# Mutating a nanobody against a DinB family protein

The target is a DinB family protein from Amnibacterium setariae, possibly just one domain of it.

Target sequence: MDRSDVMASLGQVAVWSLDLAAWGECAQAETEALALEALRRRTGADGVVVTETLRGEDQLFAADRAPATDAHVTRTLAVLREERTRTIEQLRTAGPERWDREDPDVDQPGWMPWRTPAAIARHVVDTESRGYARRLGLPELEPVDDLLEELSRSAAHVRGLLASMPRTGVHRYRDELWTPMRLLRRLAWHERVEGVFLRRRVRALV

The site is mostly loops. One stretch, Gln108 to Arg115, is rich in proline and tryptophan. Other parts are charged, including Arg174 and Asp175 in another loop, and Asp126, Arg134 and Arg135 in helices.

The binder is a 114-residue nanobody with the usual three binding loops, CDR1 to CDR3.

Starting sequence: QVQLVETGGGLVQPGGSLRLSCTASGFDIDDDHLTWYRQAPGKQRELVAVISKDGFGTNYTDSVRGRFTISRDNTKNMVYLQMNSLKPEDTAVYYCNVDGSTSWGQGTQVTVSS

Residues are numbered sequentially along each chain, without an antibody numbering scheme. All structures and outcomes here are computed, and real binding may differ. Each candidate mutates the best design so far, the incumbent, and is compared with it.

## Asp31Phe

What happens when an acid in CDR1 becomes an aromatic ring? The candidate ranks better and becomes the incumbent. Asp31 forms salt bridges with target Arg134 and Arg135 and hydrogen-bonds to target Tyr173. Phe31 instead packs against Arg134, whose flat guanidinium group can suit a ring.

The pose also shifts. Binder Asp28 and Asp30 lose their bonds to target Arg174, while binder Val2 and Phe27 settle against it. Binder Val50 reaches target Pro113, and binder Lys53 moves away from the like charge of target Arg135. The gain may come from this whole rearrangement.

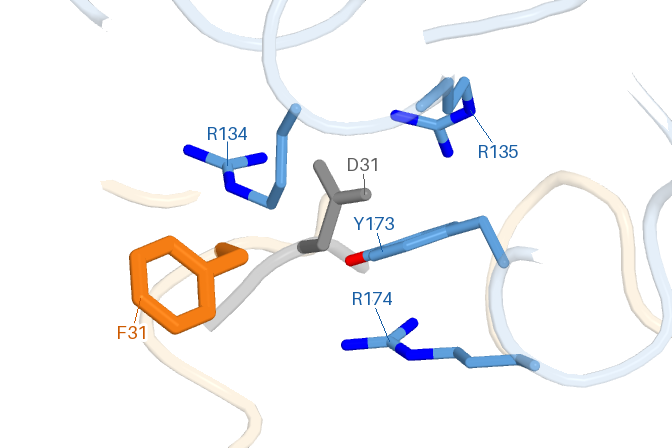
Asp31Phe near target Arg134, Arg135, Tyr173 and Arg174, with the old side chain gray, the new one orange and target residues blue. These views use one predicted model apiece and draw its polar contacts as dashes; the description keeps to bonds found in a majority of the models.

## Phe31Trp and Asn59Trp

Is there room for tryptophans in CDR1 and CDR2? This pair ranks far worse, and no reliable pose emerges. Phe31's ring on target Arg134 is enlarged, and Asn59 gives up an amide that hydrogen-bonds to target Arg115 and the backbone of target Pro109 and Met112. Tryptophan probably cannot reproduce that network, though either mutation could be responsible.

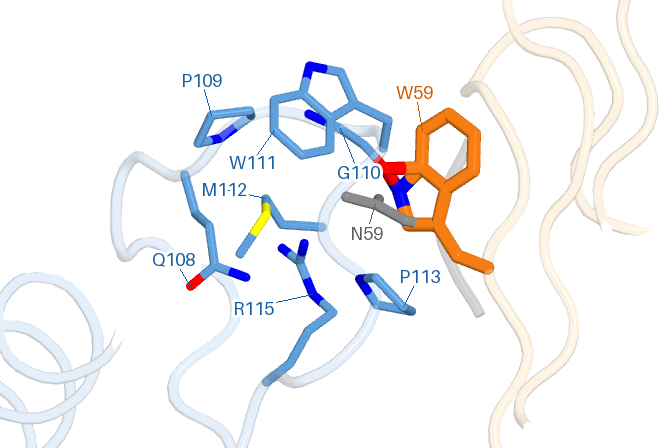
Asn59Trp beside the target loop from Gln108 to Arg115.

## Lys53Asn

Can CDR2 do without this positive charge? The candidate is a far poorer predicted binder, with no dependable placement on the target. Lys53 forms a salt bridge with target Asp126, despite lying near target Arg130 and Arg134. Asparagine is shorter and neutral, so the bridge seems to matter more than the nearby repulsion.

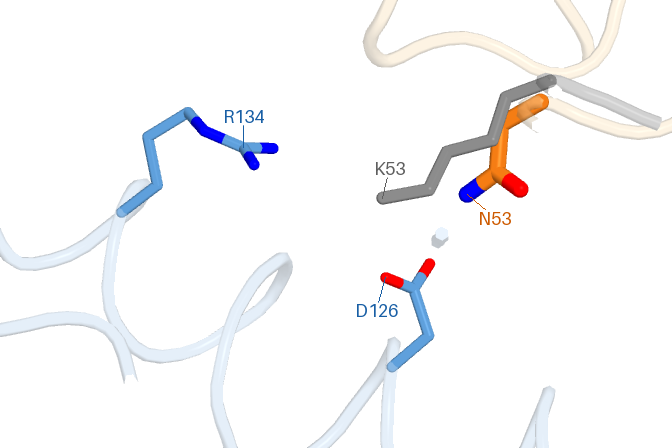
Lys53Asn laid onto the incumbent's pose, with target Asp126 and Arg134.

## Asp28Thr and Thr102Leu

How does removing an acid from CDR1 combine with adding a leucine to CDR3? Together they outperform the incumbent in silico, and both carry forward. The old residues only graze target Arg174 and Asp175, respectively. Now Thr28's backbone hydrogen-bonds to Arg174, while Leu102 packs against target Gln59 and bonds to Asp175 through its backbone. Both loops appear better seated, but the credit cannot be divided.

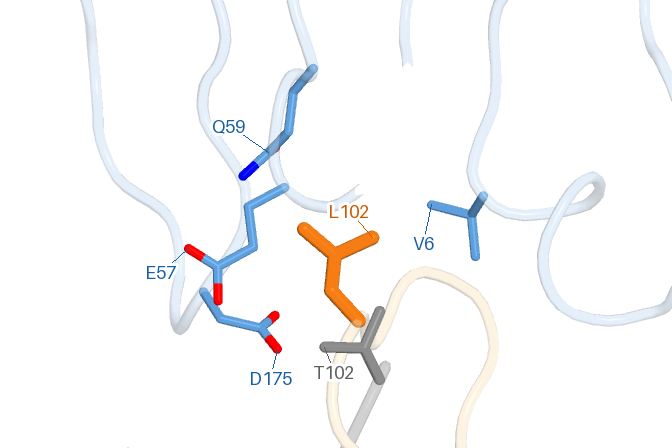
Thr102Leu with target Val6, Glu57, Gln59 and Asp175.

## His33Thr

What does a smaller side chain do here in CDR1? The result is a better predicted binder, and the new incumbent. His33 packs against target Trp114, whereas Thr33 only brushes that residue and Pro113. Contacts alone do not explain the gain, though a smaller residue may ease crowding.

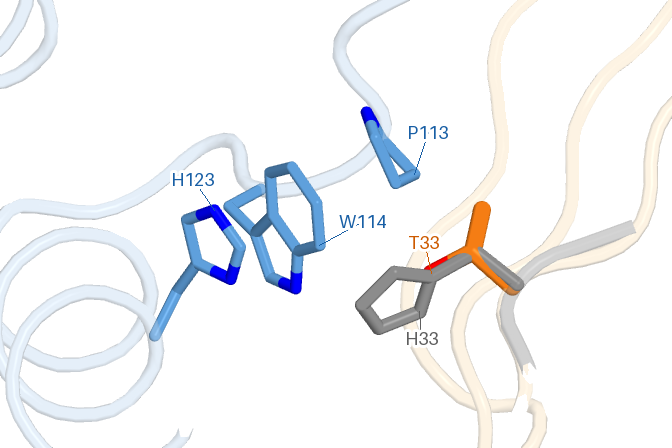
His33Thr near target Pro113, Trp114 and His123.

## Ser101Gly

Does a small serine in CDR3 matter? Replacing it with glycine ranks far worse. Ser101 hydrogen-bonds to target Asp175, while Gly101 scarcely reaches Asp175 or Glu176. The pose shifts, separating binder Tyr37 from target Leu10, binder Asn59 from target Arg115, and binder Leu102 from target Gln59. Serine plausibly anchors a loop that glycine leaves too flexible.

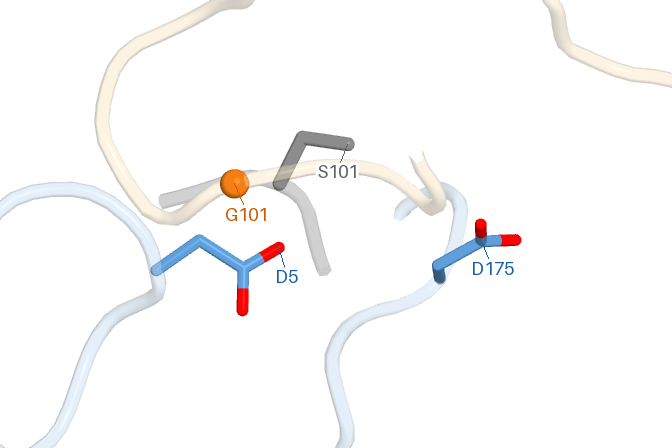
Ser101Gly with target Asp5 and Asp175.

## Leu34Met

What about exchanging one hydrophobic residue for another in CDR1? The ranking is about the same, so Leu34 stays. Neither side chain keeps a steady contact with the target. Binder Arg45 gains packing against target Leu10, without evident benefit.

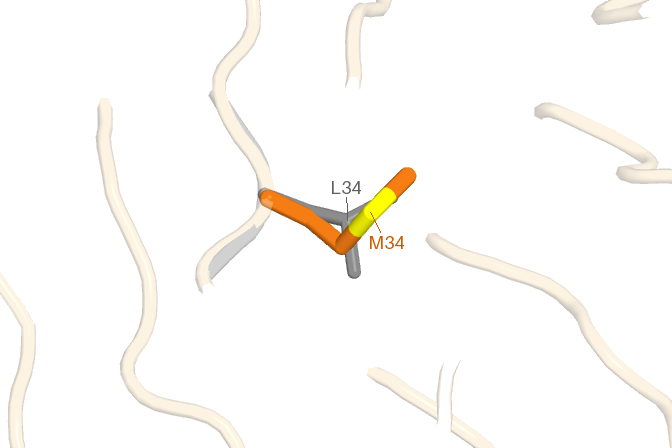
Leu34Met, with no target residue close enough to draw.

## Val50Tyr

Can this CDR2 position take a large aromatic residue? The candidate underperforms by a wide margin in silico and has no well-defined pose. Val50 nestles against target Trp111 and Pro113. A compact hydrophobic group suits those rings, and tyrosine is probably too large for the space.

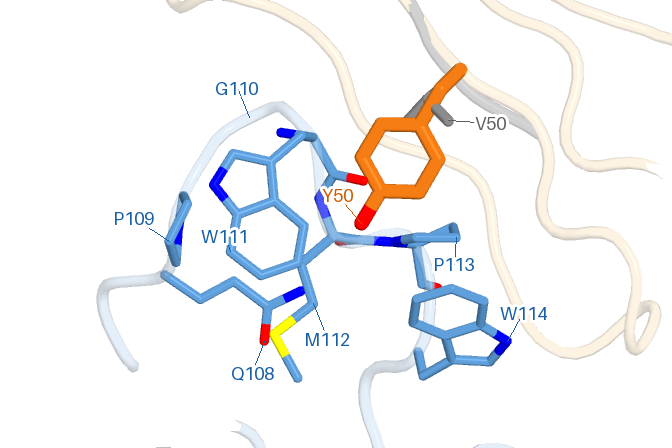
Val50Tyr laid onto the incumbent's pose, beside target residues Gln108 to Trp114.

## Gly100Lys

How does CDR3 respond to a long, positive side chain? It ranks worse. Gly100 lies at the fringe of target Asp175 and Glu176, but Lys100 pairs with neither acid and packs against target Leu10. Neighboring binder Ser101 loses its hydrogen bond to Asp175, a cost the new packing apparently fails to cover.

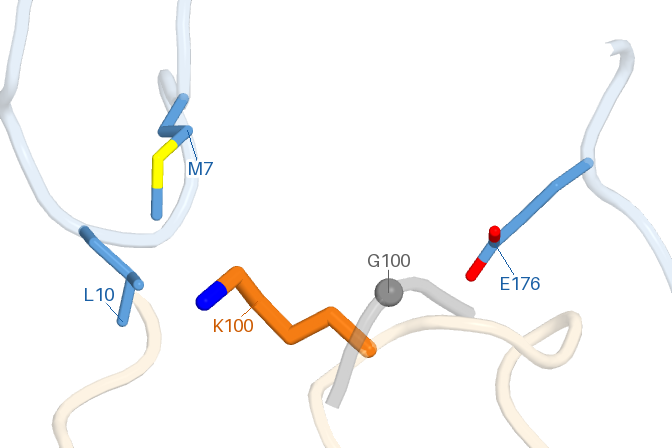
Gly100Lys with target Met7, Leu10 and Glu176.

## Phe56Lys

Does swapping a CDR2 ring for a charge make a difference? The candidate ties, roughly, and the incumbent stands. Phe56 packs against target Ala119 and Arg122 in the starting design, but by now has no lasting contact, and neither does Lys56. That probably explains the tolerance. Binder Arg45 again picks up target Leu10.

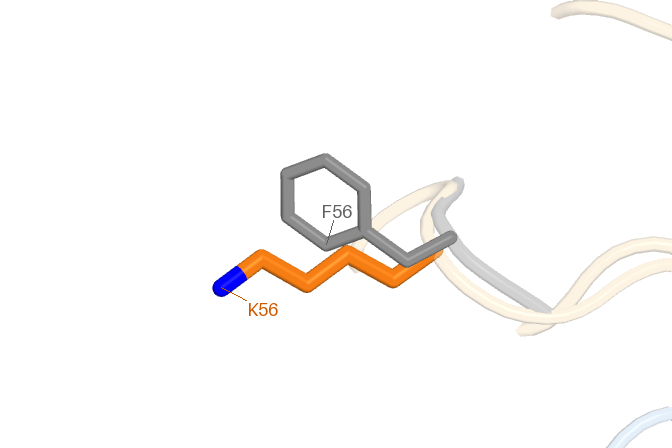
Phe56Lys, with no target residue within drawing range.

## Thr28Asp and Thr58Asp

What do added acids in CDR1 and CDR2 bring? They make a much poorer predicted binder, whose placement is uncertain. In the incumbent, Thr28 now only skims target Arg174, and Thr58 skims target Pro113 and Arg115. Nearby arginines evidently do not guarantee that acids help. Earlier incumbents tolerate Asp28, which casts suspicion on Asp58, but it is not tested alone.

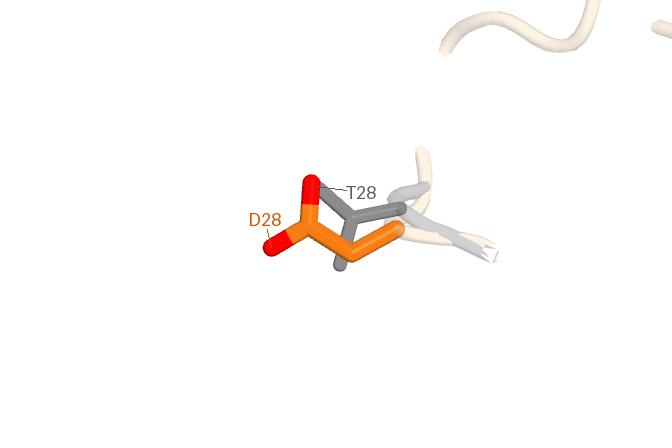
Thr28Asp laid onto the incumbent's pose, with no target residue near enough to show.

## Gly100Tyr

How does an aromatic residue fare in place of the CDR3 glycine? It ranks about level and is not kept. Where glycine hardly meets the target, Tyr100 packs against target Met7 and Trp111, and makes hydrogen bonds involving the backbone of target Ala8, Ser9 and Trp111. Binder Tyr37 also engages target Ser9, and binder Asp99 forms a salt bridge with target Arg135.

However, binder Asn59, Ser101 and Leu102 lose their links to target Arg115, Asp175 and Gln59, respectively. Lysine here also displaces the Ser101 bond, but tyrosine seems to offer enough in exchange to break even.

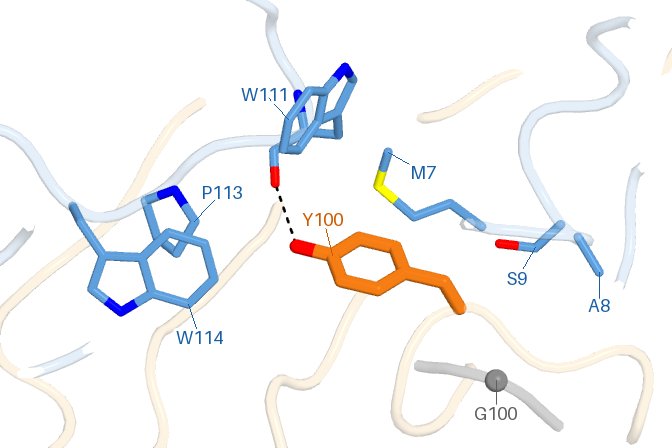
Gly100Tyr with the old binder laid onto the new pose, showing target Met7, Ala8, Ser9, Trp111, Pro113 and Trp114.

## Phe27Trp and Gly57Val

Can CDR1 and CDR2 each take a little more bulk? The pair ranks far worse, and the model cannot settle on a pose. Phe27 packs against target Arg174, and Gly57 just grazes target Pro113. Tryptophan may overfill the first spot, or valine may strain a backbone shape that suits glycine. The two effects cannot be separated.

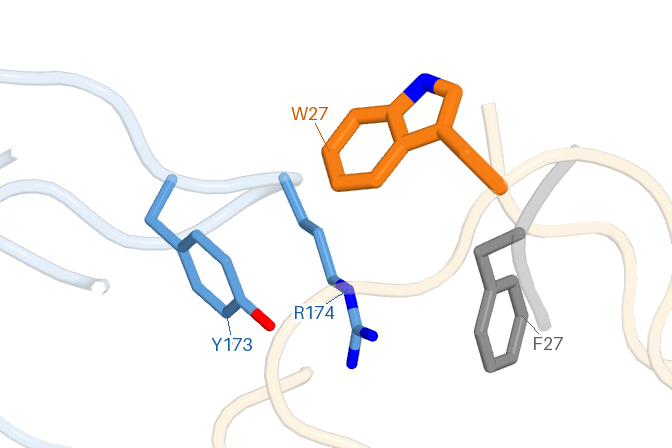
Phe27Trp laid onto the incumbent's pose, with target Tyr173 and Arg174.

## Asp30Lys and Asp99Gln

What if CDR1 reverses a charge while CDR3 drops one? Predicted binding is essentially unchanged, and neither mutation is kept. Position 30 has no steady target contact either way. Asp99 sits just at the edge of target Arg135 and Glu176, while Gln99 hydrogen-bonds to the backbone of target Trp111. Binder Leu102 and Ser103 lose their backbone bonds to target Asp175, perhaps cancelling that gain.

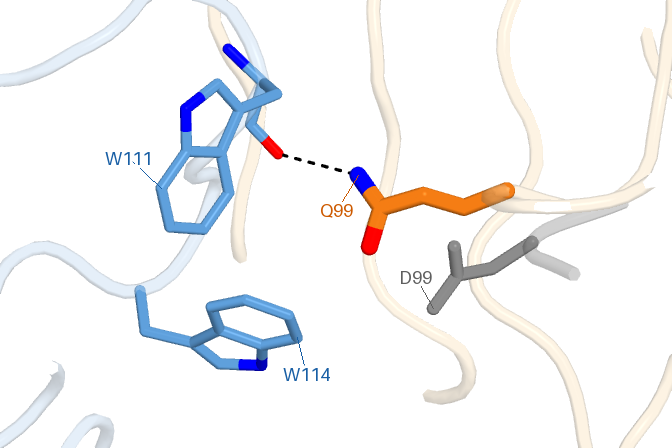
Asp99Gln with target Trp111 and Trp114.

## Asp99Gln and Ser101Gly

How do these CDR3 mutations behave together? They underperform badly in silico, leaving no trustworthy pose. Asp99 has little contact to lose, but Ser101 gives up its hydrogen bond to target Asp175. Since Gln99 is tolerated alongside Lys30 and Gly101 is damaging alone, the glycine is the likelier cause.

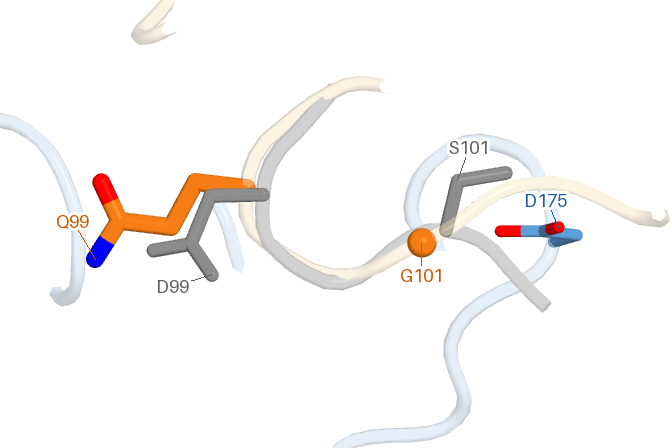
Asp99Gln and Ser101Gly laid onto the incumbent's pose, with target Asp175.

## The final design

The best design carries Asp28Thr, Asp31Phe, His33Thr and Thr102Leu. It ranks far better than the start, and its interface is predicted with confidence.

Final sequence: QVQLVETGGGLVQPGGSLRLSCTASGFTIDFDTLTWYRQAPGKQRELVAVISKDGFGTNYTDSVRGRFTISRDNTKNMVYLQMNSLKPEDTAVYYCNVDGSLSWGQGTQVTVSS

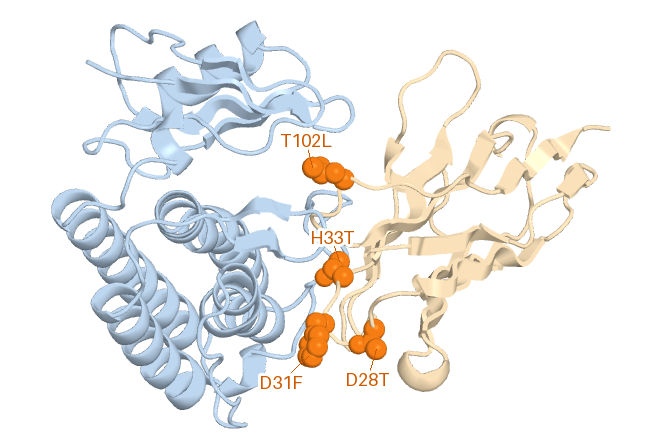
The final complex, with the target pale blue, the binder pale orange and the mutated side chains as orange spheres.

## What this target wants

The predictions favor a compact hydrophobic residue at binder position 50, against target Trp111 and Pro113, with binder Leu47, Ser52 and Asn59 engaging the same loop. They favor lysine at 53 to pair with target Asp126, and serine at 101 to hold target Asp175, supported by binder Leu102 and Ser103.

In CDR1, they favor phenylalanine over aspartate at 31, against target Arg134, and threonine over histidine at 33. Binder Val2, Phe27 and Asp32 surround target Arg174, while framework Tyr37 and Trp104 cover target Leu10. Binder positions 30, 34 and 56 appear tolerant.

The predictions argue against tyrosine at 50, asparagine at 53, lysine at 100 and glycine at 101. Extra bulk at 27, 31, 57 or 59 and acids at 28 or 58 also look risky, though that evidence comes from paired mutations.